Biochemist: The target is peptide deformylase from Bacillota, the enzyme that strips the formyl group from the first methionine of new bacterial proteins. Its binding site poses a mixed problem: greasy residues such as Val45, Leu89, Phe95 and Leu123 lie close to acids such as Asp43, Glu65 and Glu37. A binder must cover the first group without leaving the second unsatisfied. The target sequence is: MAIRYIRKIGDPVLRKKAKPVTEINSHIITILEDMAETMYLNDGVGLAANQVGILRRLVVIDVGEGLLELINPEIVYEEGEQIGPEGCLSIPGVFGEVKRPQKVKVRYLDREGNVKEIVGEDLLARALCHEIDHLEGVLFVDKVIRFLDKEELEGVKEV
The starting binder, a 63-residue minibinder and our first parent sequence, is: MEEEIRRLARRFGVKDPDRFIRAFRIRMERLERTGDPKYLNPSDEEYVEAAERHLRRMKNGLF

Predicted complex (target, then binder):
Amino acid sequence: MAIRYIRKIGDPVLRKKAKPVTEINSHIITILEDMAETMYLNDGVGLAANQVGILRRLVVIDVGEGLLELINPEIVYEEGEQIGPEGCLSIPGVFGEVKRPQKVKVRYLDREGNVKEIVGEDLLARALCHEIDHLEGVLFVDKVIRFLDKEELEGVKEV
Amino acid sequence: MEEEIRRLARRFGVKDPDRFIRAFRIRMERLERTGDPKYLNPSDEEYVEAAERHLRRMKNGLF
Repeated sequence: MAIRYIRKIGDPVLRKKAKPVTEINSHIITILEDMAETMYLNDGVGLAANQVGILRRLVVIDVGEGLLELINPEIVYEEGEQIGPEGCLSIPGVFGEVKRPQKVKVRYLDREGNVKEIVGEDLLARALCHEIDHLEGVLFVDKVIRFLDKEELEGVKEV
Repeated sequence: MEEEIRRLARRFGVKDPDRFIRAFRIRMERLERTGDPKYLNPSDEEYVEAAERHLRRMKNGLF
């Protein structure tokens, strides 16, 4: 297992589309493990393989509920809307409000090749949408409706 | 330590603080296995600081 270099905005790999995984072998499992360690070391709550220079449809997420490993994730249902803050490990120091579905259902394969579905709401829905966008070469700054400064992120600013 | 983390998790709006604590413990164990000295035998204060930092990252949506 190894920490991987997180690619930053300006790197062409962030704009490329990831290809489906057709075989879950030890190489794919190693990438998932490296991605999880890379995400955790950087205090992130999600990471897509594009962000570590690997163009395979792999996502890892942990929104405080344990590690999710998603192979070939696909949004199969969306409902509602929410506006909330997003940042990206590939775009340091930049945060902005992004509109996302309030609830999504995502179909994916786990590391054992089992077909799974997960319903994400609120933060998890936002994380799922954000990471799946990476697999299409889409960055959150493409969707920001308002950029945020440090004071707004601390949550102590009052009107 | 665990009680302090539970209070923090509630302040950040985590619906199931005990699940967060369990998931965070696993996260810290993974970091320890990387061999980084920063994560070897953290003091209670260092552990709570790491939990708060992660909760803030969750709140701000650092993906």

Structural biologist: One caution first: the structures and the binding effects alike are computed predictions, plausible perhaps, but not measurements.

Biochemist: Start with a double mutant, Lys59 to Leu plus Leu62 to Ile. Lys59, on helix 3, only grazes the target's Pro85. Leu62, in the C-terminal tail, covers Gly87, Cys88, Leu89 and Phe95, and its backbone hydrogen-bonds with that of Val45. How would the pair change the binder's engagement with the target?

Structural biologist: It is predicted to leave engagement about unchanged, so the parent sequence stays. Ile62 keeps the backbone bond but now rests only on Phe95, while Leu59 still just grazes Pro85. The binder's Arg57 gains a salt bridge with Asp43, which may offset the lost packing.

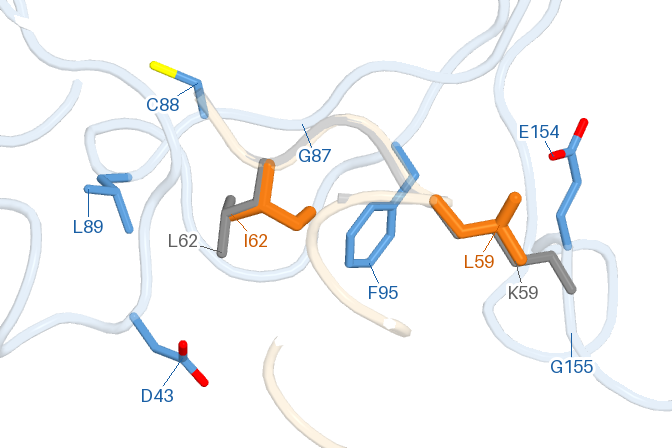
Close-up of Leu62 to Ile and Lys59 to Leu, old side chains gray and new ones orange, with target residues including Asp43, Gly87, Leu89 and Phe95 in blue. Throughout, dashed lines are the polar contacts of just the one model drawn; some don't hold up in repeat predictions, and the text doesn't count them.

Biochemist: Next, Arg30 to Tyr, in the middle of helix 2. The arginine lies against the target's Tyr40. Would this mutation likely compromise the hold of the binder on the target?

Structural biologist: Yes, the predictions have it compromising the hold, so the parent sequence is kept. The model gives no reliable placement for Tyr30, so its contacts can't explain the loss. One possibility is that a tyrosine gives up the arginine's positive charge near an acidic surface.

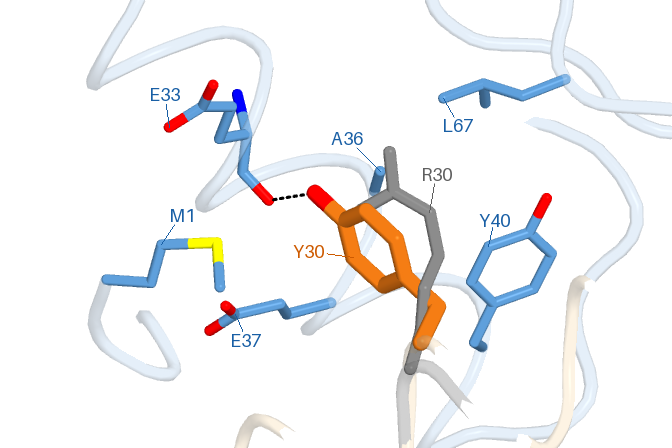
Close-up of Arg30 to Tyr, with target residues including Glu33, Ala36, Glu37 and Tyr40.

Biochemist: Now Ala23 to Met on helix 2 together with Arg57 to Trp on helix 3. Ala23 sits against the target's Glu65, and Arg57 against Asp43. Is this binder improved by the two mutations?

Structural biologist: It appears not; predicted binding worsens by a large margin, and the parent sequence stands. Neither new side chain is placed reliably. Both are much bulkier or greasier than what they replace, beside acidic residues, which may be the trouble, but the pair can't tell us which one does the harm.

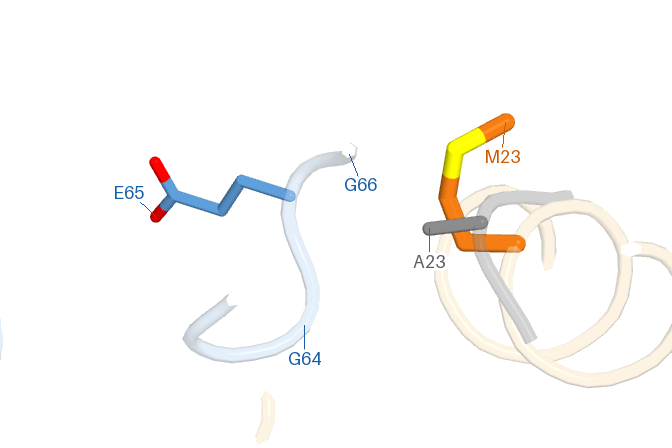
Close-up of Ala23 to Met, with the target's Gly64, Glu65 and Gly66.

Biochemist: Consider Arg30 to Lys with Asn60 to Asp. Arg30 rests on Tyr40; Asn60, near the end of helix 3, packs against the target's Phe95 and Leu153. How would this double mutant change engagement?

Structural biologist: By prediction, it leaves engagement about unchanged, and we keep the parent sequence. Lys30 makes only slight contact with Tyr40, while Asp60 holds the same two neighbors as before. Lysine preserves the positive charge at position 30, which may be why the swap is tolerated.

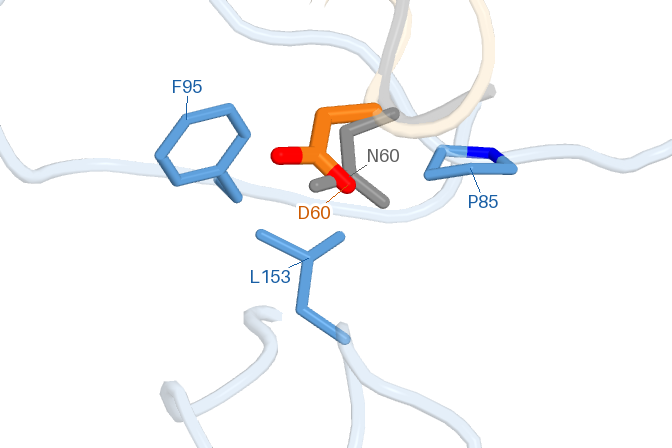
Close-up of Asn60 to Asp, with the target's Pro85, Phe95 and Leu153.

Biochemist: Then Met58 to Tyr alone. This helix 3 methionine nestles among the target's Val45, Val63, Gly64 and Leu123. Would the mutation likely compromise the hold?

Structural biologist: Yes, and severely, according to the model; the parent sequence remains. Tyr58 has no dependable placement, so there are no new contacts to read. A rigid ring with a polar hydroxyl probably suits this greasy setting less well than a flexible methionine.

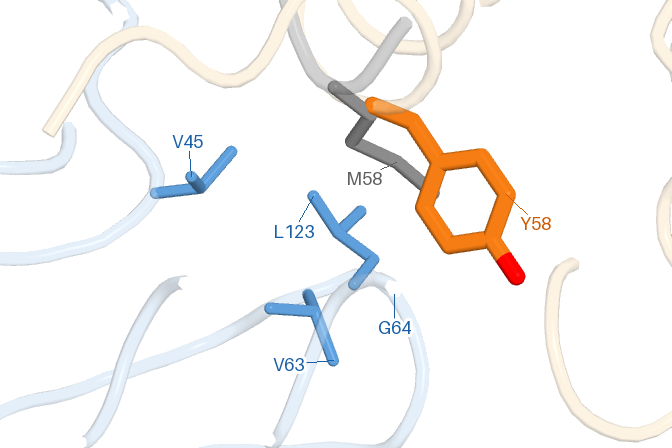
Close-up of Met58 to Tyr, with the target's Val45, Val63, Gly64 and Leu123.

Biochemist: Take Ala23 to Gly with Lys59 to Arg. Ala23 touches Glu65, and Lys59 skims Pro85. Is this binder improved by them?

Structural biologist: It appears not; binding is predicted to worsen, and the parent sequence holds. Arg59 does gain a hydrogen bond to the backbone of the target's Leu153, but Gly23 offers only light contact around Glu65, and the binder's Phe20 loses its packing on Gly64. Glycine has no side chain to pack and tends to loosen a helix, so it is a reasonable suspect, though not an isolated one.

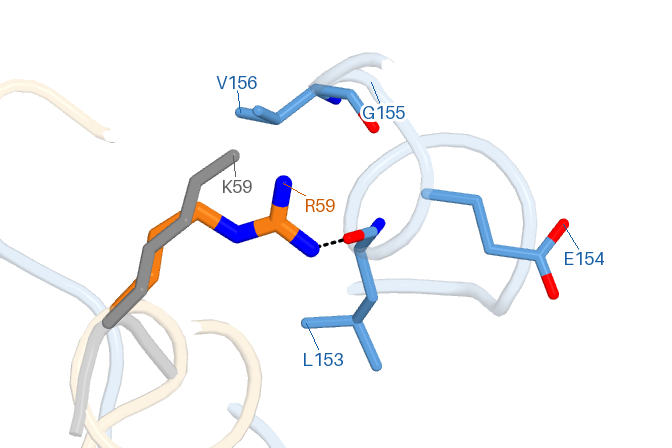
Close-up of Lys59 to Arg, with the target's Leu153, Glu154, Gly155 and Val156.

Biochemist: Leu31 to Phe comes with Lys59 to Ser. Leu31, on helix 2, packs against the target's Tyr40 and Leu41; Lys59 is still the residue skimming Pro85. How would this pair change engagement?

Structural biologist: It weakens engagement greatly in the predictions, so the parent sequence is unchanged. Neither replacement is placed with confidence. Phenylalanine may be too large for the spot leucine fills, but with two mutations made together that stays a suspicion.

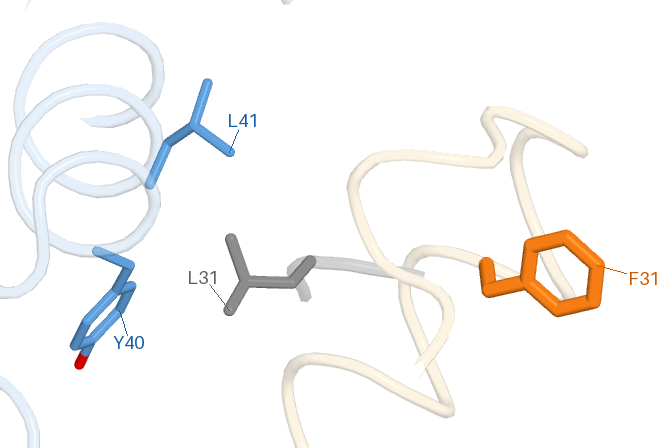
Close-up of Leu31 to Phe, the mutant laid onto the earlier design's pose, with the target's Tyr40 and Leu41.

Biochemist: What about Arg53 to Asp with Asn60 to Asp? Arg53, on helix 3, forms a salt bridge with the target's Asp43, and Asn60 packs on Phe95 and Leu153. Would they likely compromise the hold?

Structural biologist: Yes, the hold is expected to suffer, and the parent sequence stays. Asp53 finds no stable partner on the target, and Asp60 keeps Leu153 but not Phe95. An acid at 53 faces another acid, so repulsion is the likely problem, especially as Asp60 was tolerated earlier beside Lys30. Still, Asp53 was never tried alone.

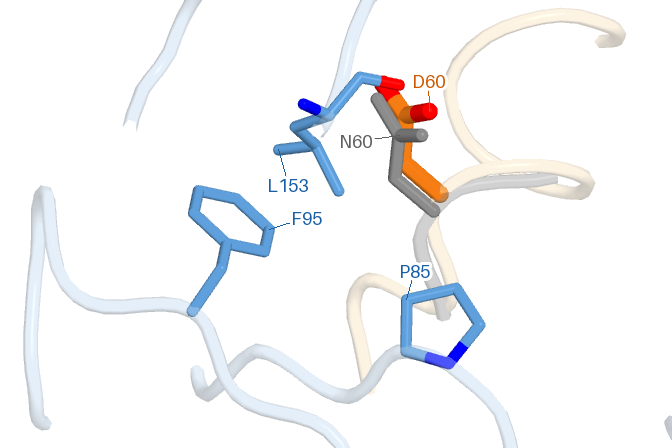
Close-up of Asn60 to Asp, with the target's Pro85, Phe95 and Leu153.

Biochemist: Move to the tail: Leu62 to Met and Phe63 to Leu. Leu62 covers Gly87 through Leu89 and Phe95. Phe63 packs among Val45, Glu86, Leu123, Arg126, Ala127 and His130, with backbone bonds to Gly87 and Leu89. Is the binder improved by this pair?

Structural biologist: It appears so: predicted binding is better, and this double mutant becomes the parent sequence. Met62 reproduces all of leucine's contacts. Leu63 actually gives up Leu123 and the backbone bond to Leu89, so the contacts don't account for the gain, and neither mutation can claim it alone.

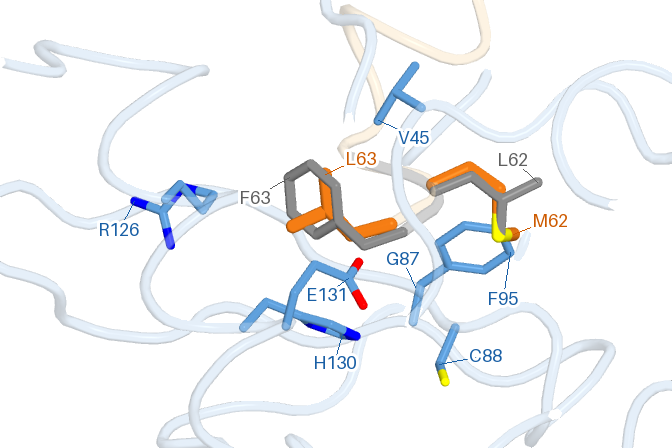
Close-up of Phe63 to Leu and Leu62 to Met, with target residues including Val45, Gly87, Phe95, Arg126 and His130.

Biochemist: On that new parent, try Arg30 to Tyr again, now with Leu63 to Phe, which restores the original tail residue. Arg30 lies on Tyr40; Leu63 packs around Val45, Glu86, Arg126, Ala127 and His130. How does engagement change?

Structural biologist: It weakens greatly, by prediction, so the parent sequence keeps Arg30 and Leu63. Phe63 recovers Leu123 and the backbone bond to Leu89, and Tyr30 does rest on Tyr40. Recovered contacts evidently don't rescue the design; the lost charge at 30 may matter, but this pair alone can't separate the two effects.

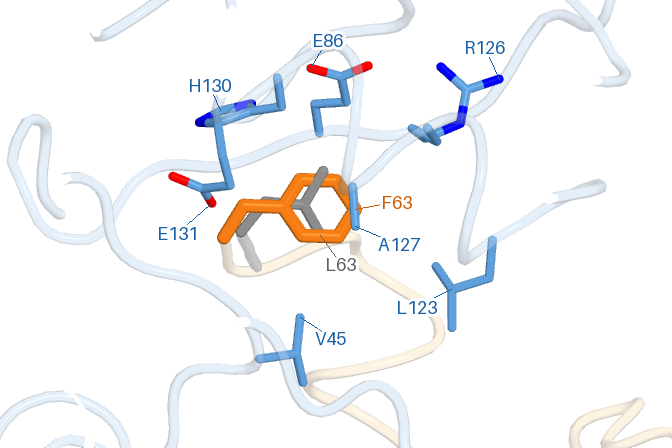
Close-up of Leu63 to Phe, with target residues including Val45, Glu86, Leu123, Arg126 and His130.

Biochemist: Asn60 to Phe, by itself. In this parent, Asn60 makes only light contact with Pro85, Glu86, Gly87, Phe95 and Leu153. Would the mutation likely compromise the hold?

Structural biologist: Yes, it is predicted to, and the parent sequence is retained. Phe60 packs on Phe95, Gly155 and Val156, which looks like a sensible greasy contact. The contacts therefore don't explain the loss.

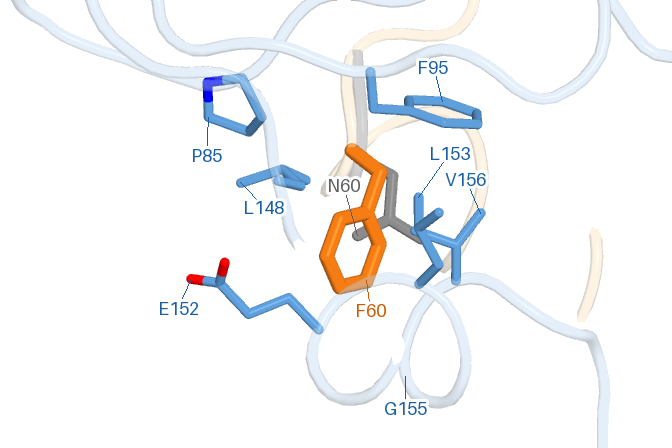
Close-up of Asn60 to Phe, with target residues including Phe95, Leu153, Gly155 and Val156.

Biochemist: Arg30 to Phe with Met62 to Gln, then. Arg30 is on Tyr40, and Met62 spans Gly87, Cys88, Leu89 and Phe95 while its backbone bonds to Val45. Is the binder improved?

Structural biologist: It appears not; computed binding is far worse, and the parent sequence stays. Phe30 reaches Glu37 as well as Tyr40, but Gln62 retains only Phe95 and loses the backbone bond. A polar side chain probably fits this greasy patch poorly, though Phe30 may share the blame.

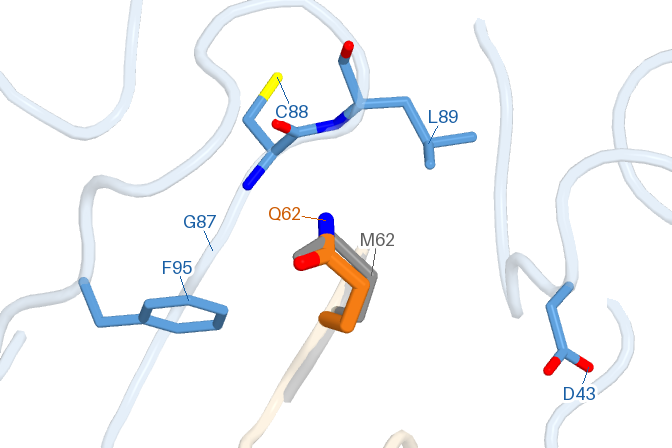
Close-up of Met62 to Gln, with the target's Asp43, Gly87, Cys88, Leu89 and Phe95.

Biochemist: That calls for Arg30 to Tyr alone in the current parent, where the arginine still packs on Tyr40. How would it change engagement?

Structural biologist: It weakens it, again by a large predicted margin, and Arg30 stays in the parent sequence. Tyr30 touches both Ala36 and Tyr40, so contact isn't what is missing. Loss of positive charge near Glu33 and Glu37 remains a fair inference, and this mutant shows that Tyr30 is harmful without any help from Phe63.

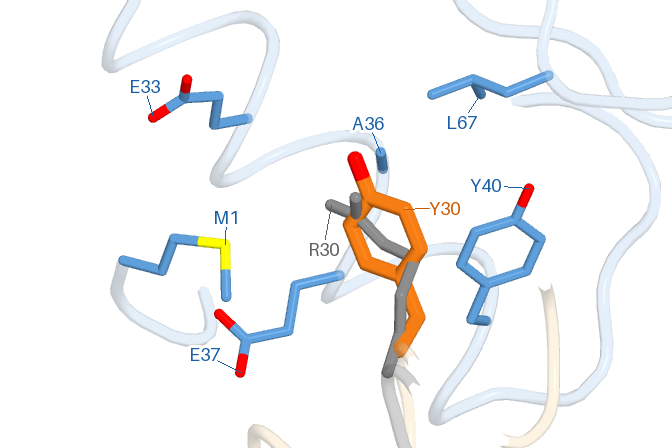
Close-up of Arg30 to Tyr, with target residues including Glu33, Ala36, Glu37 and Tyr40.

Biochemist: Phe12 to Tyr is on helix 1, where the phenylalanine has no lasting contact with the target. Would it likely compromise the hold?

Structural biologist: Unlikely; the hold is predicted to stay about the same, and the parent sequence is not replaced. Tyr12 has no lasting contact either, so an added hydroxyl there probably has little to act on.

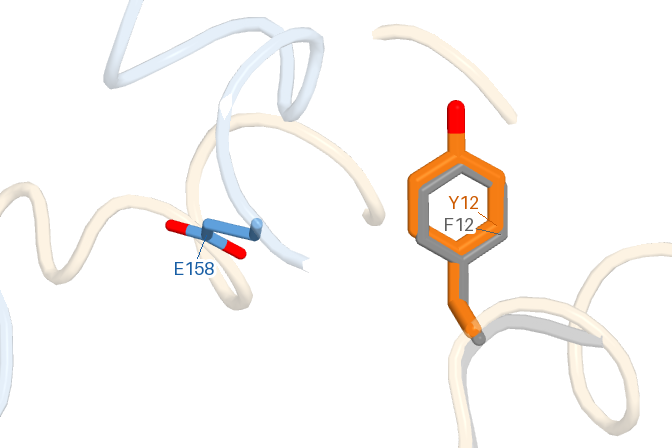
Close-up of Phe12 to Tyr, with the target's Glu158.

Biochemist: Back to Met58, this time to Trp. The methionine now packs on Val63, Gly64 and Leu123. Is the binder improved?

Structural biologist: It appears not; binding worsens in the predictions, and Met58 stays in the parent sequence. Trp58 gains a hydrogen bond to the backbone of Val63 but loses Gly64, and the binder's Arg53 loses its salt bridge with Asp43. As with tyrosine, a large, rigid ring seems to suit this spot less well than methionine.

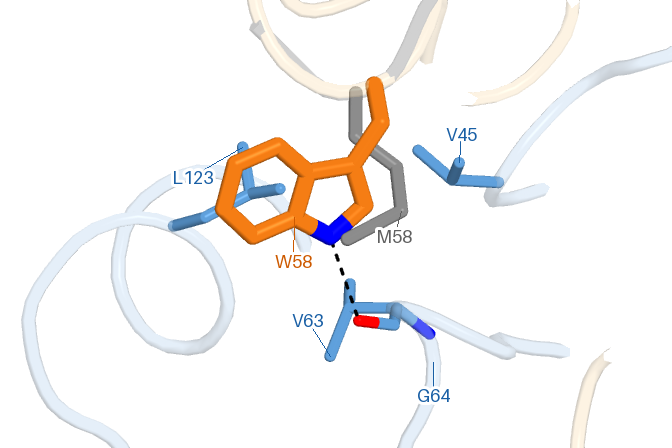
Close-up of Met58 to Trp, with the target's Val45, Val63, Gly64 and Leu123.

Biochemist: Now Asn60 to Phe returns, paired with Arg57 to Ala. Arg57 packs on Asp43 and hydrogen-bonds to the backbone of Asn42 and Asp43; Asn60 has its light contacts around Phe95. How does the pair change engagement?

Structural biologist: It strengthens engagement, by prediction, and becomes the parent sequence. Phe60 makes the same contacts it made alone, with Phe95, Gly155 and Val156. Ala57 barely reaches Asp43 and Val45, but Arg53 now packs on Asp43 as well. Perhaps trimming the bulk at 57 lets the neighborhood settle around Phe60; the contacts don't prove it, and Ala57 was not tested alone.

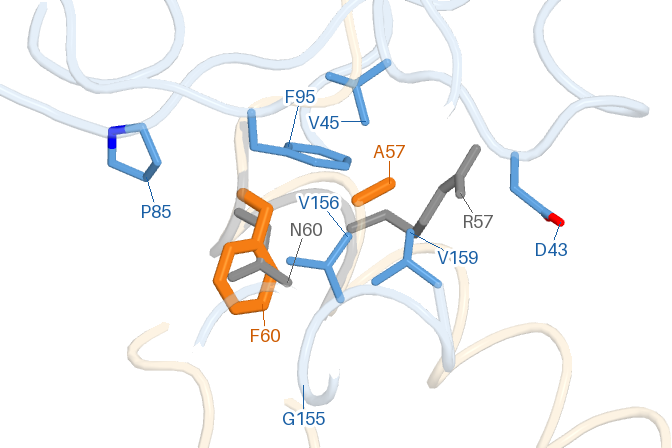
Close-up of Asn60 to Phe and Arg57 to Ala, with target residues including Asp43, Val45, Phe95, Gly155 and Val156.

Biochemist: Arg27 to Met, on helix 2. The arginine packs on Tyr40, hydrogen-bonds to its backbone and forms a salt bridge with Asp43. Would losing all that charge likely compromise the hold?

Structural biologist: Unlikely; the hold would probably tighten, so this mutant is carried forward. Met27 still packs on Tyr40, and the binder's His54 now touches Tyr40 and Asp62 and hydrogen-bonds to the backbone of Asp62. A greasy, flexible side chain plausibly suits Tyr40's ring, while Arg53 can still answer Asp43.

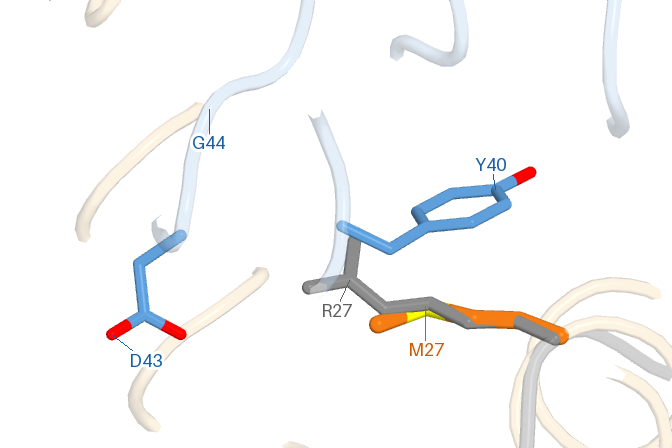
Close-up of Arg27 to Met, with the target's Tyr40, Asp43 and Gly44.

Biochemist: So where does the parent sequence end up?

Structural biologist: This last mutant is the best overall, predicted to bind far better than the starting design. It carries Met27, Ala57, Phe60, Met62 and Leu63: MEEEIRRLARRFGVKDPDRFIRAFRIMMERLERTGDPKYLNPSDEEYVEAAERHLRAMKFGML

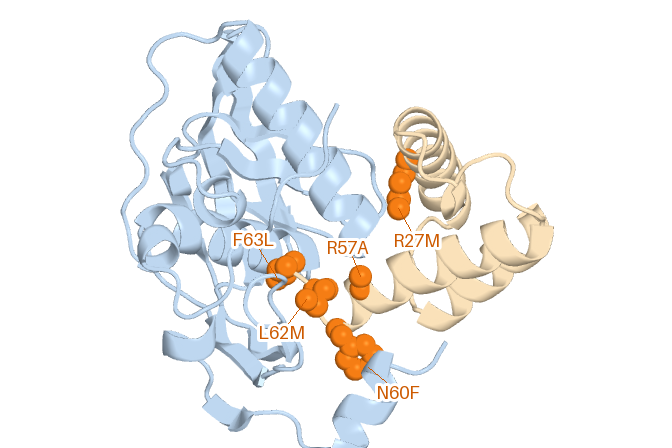
The whole final complex, target pale blue and binder pale orange, with the side chains that differ from the start shown as orange spheres.

Biochemist: What, then, does this target want from a binder?

Structural biologist: The predictions favor flexible, greasy side chains at key points: Met58 against Val63, Gly64 and Leu123, and Met27 against Tyr40. In the tail, they favor Met62 over Gly87 to Phe95 and Leu63 near Val45 and His130, though those two arrived together. The tail's backbone bonds to Val45 and Gly87 are worth keeping.

Positive charge still has its place. Arg30 beside Tyr40 is favored, with lysine apparently tolerated, and Arg53 is the natural partner for Asp43. Phe60 is favored only alongside Ala57; alone, it is predicted to hurt.

What to avoid is clearest at 30, where tyrosine fails even alone, and at 58, where both tyrosine and tryptophan do. An acid at 53, a polar residue at 62, and changes to Ala23 or Leu31 also look unwise, but each was tested only in company. Above all, more contact did not reliably mean better predicted binding.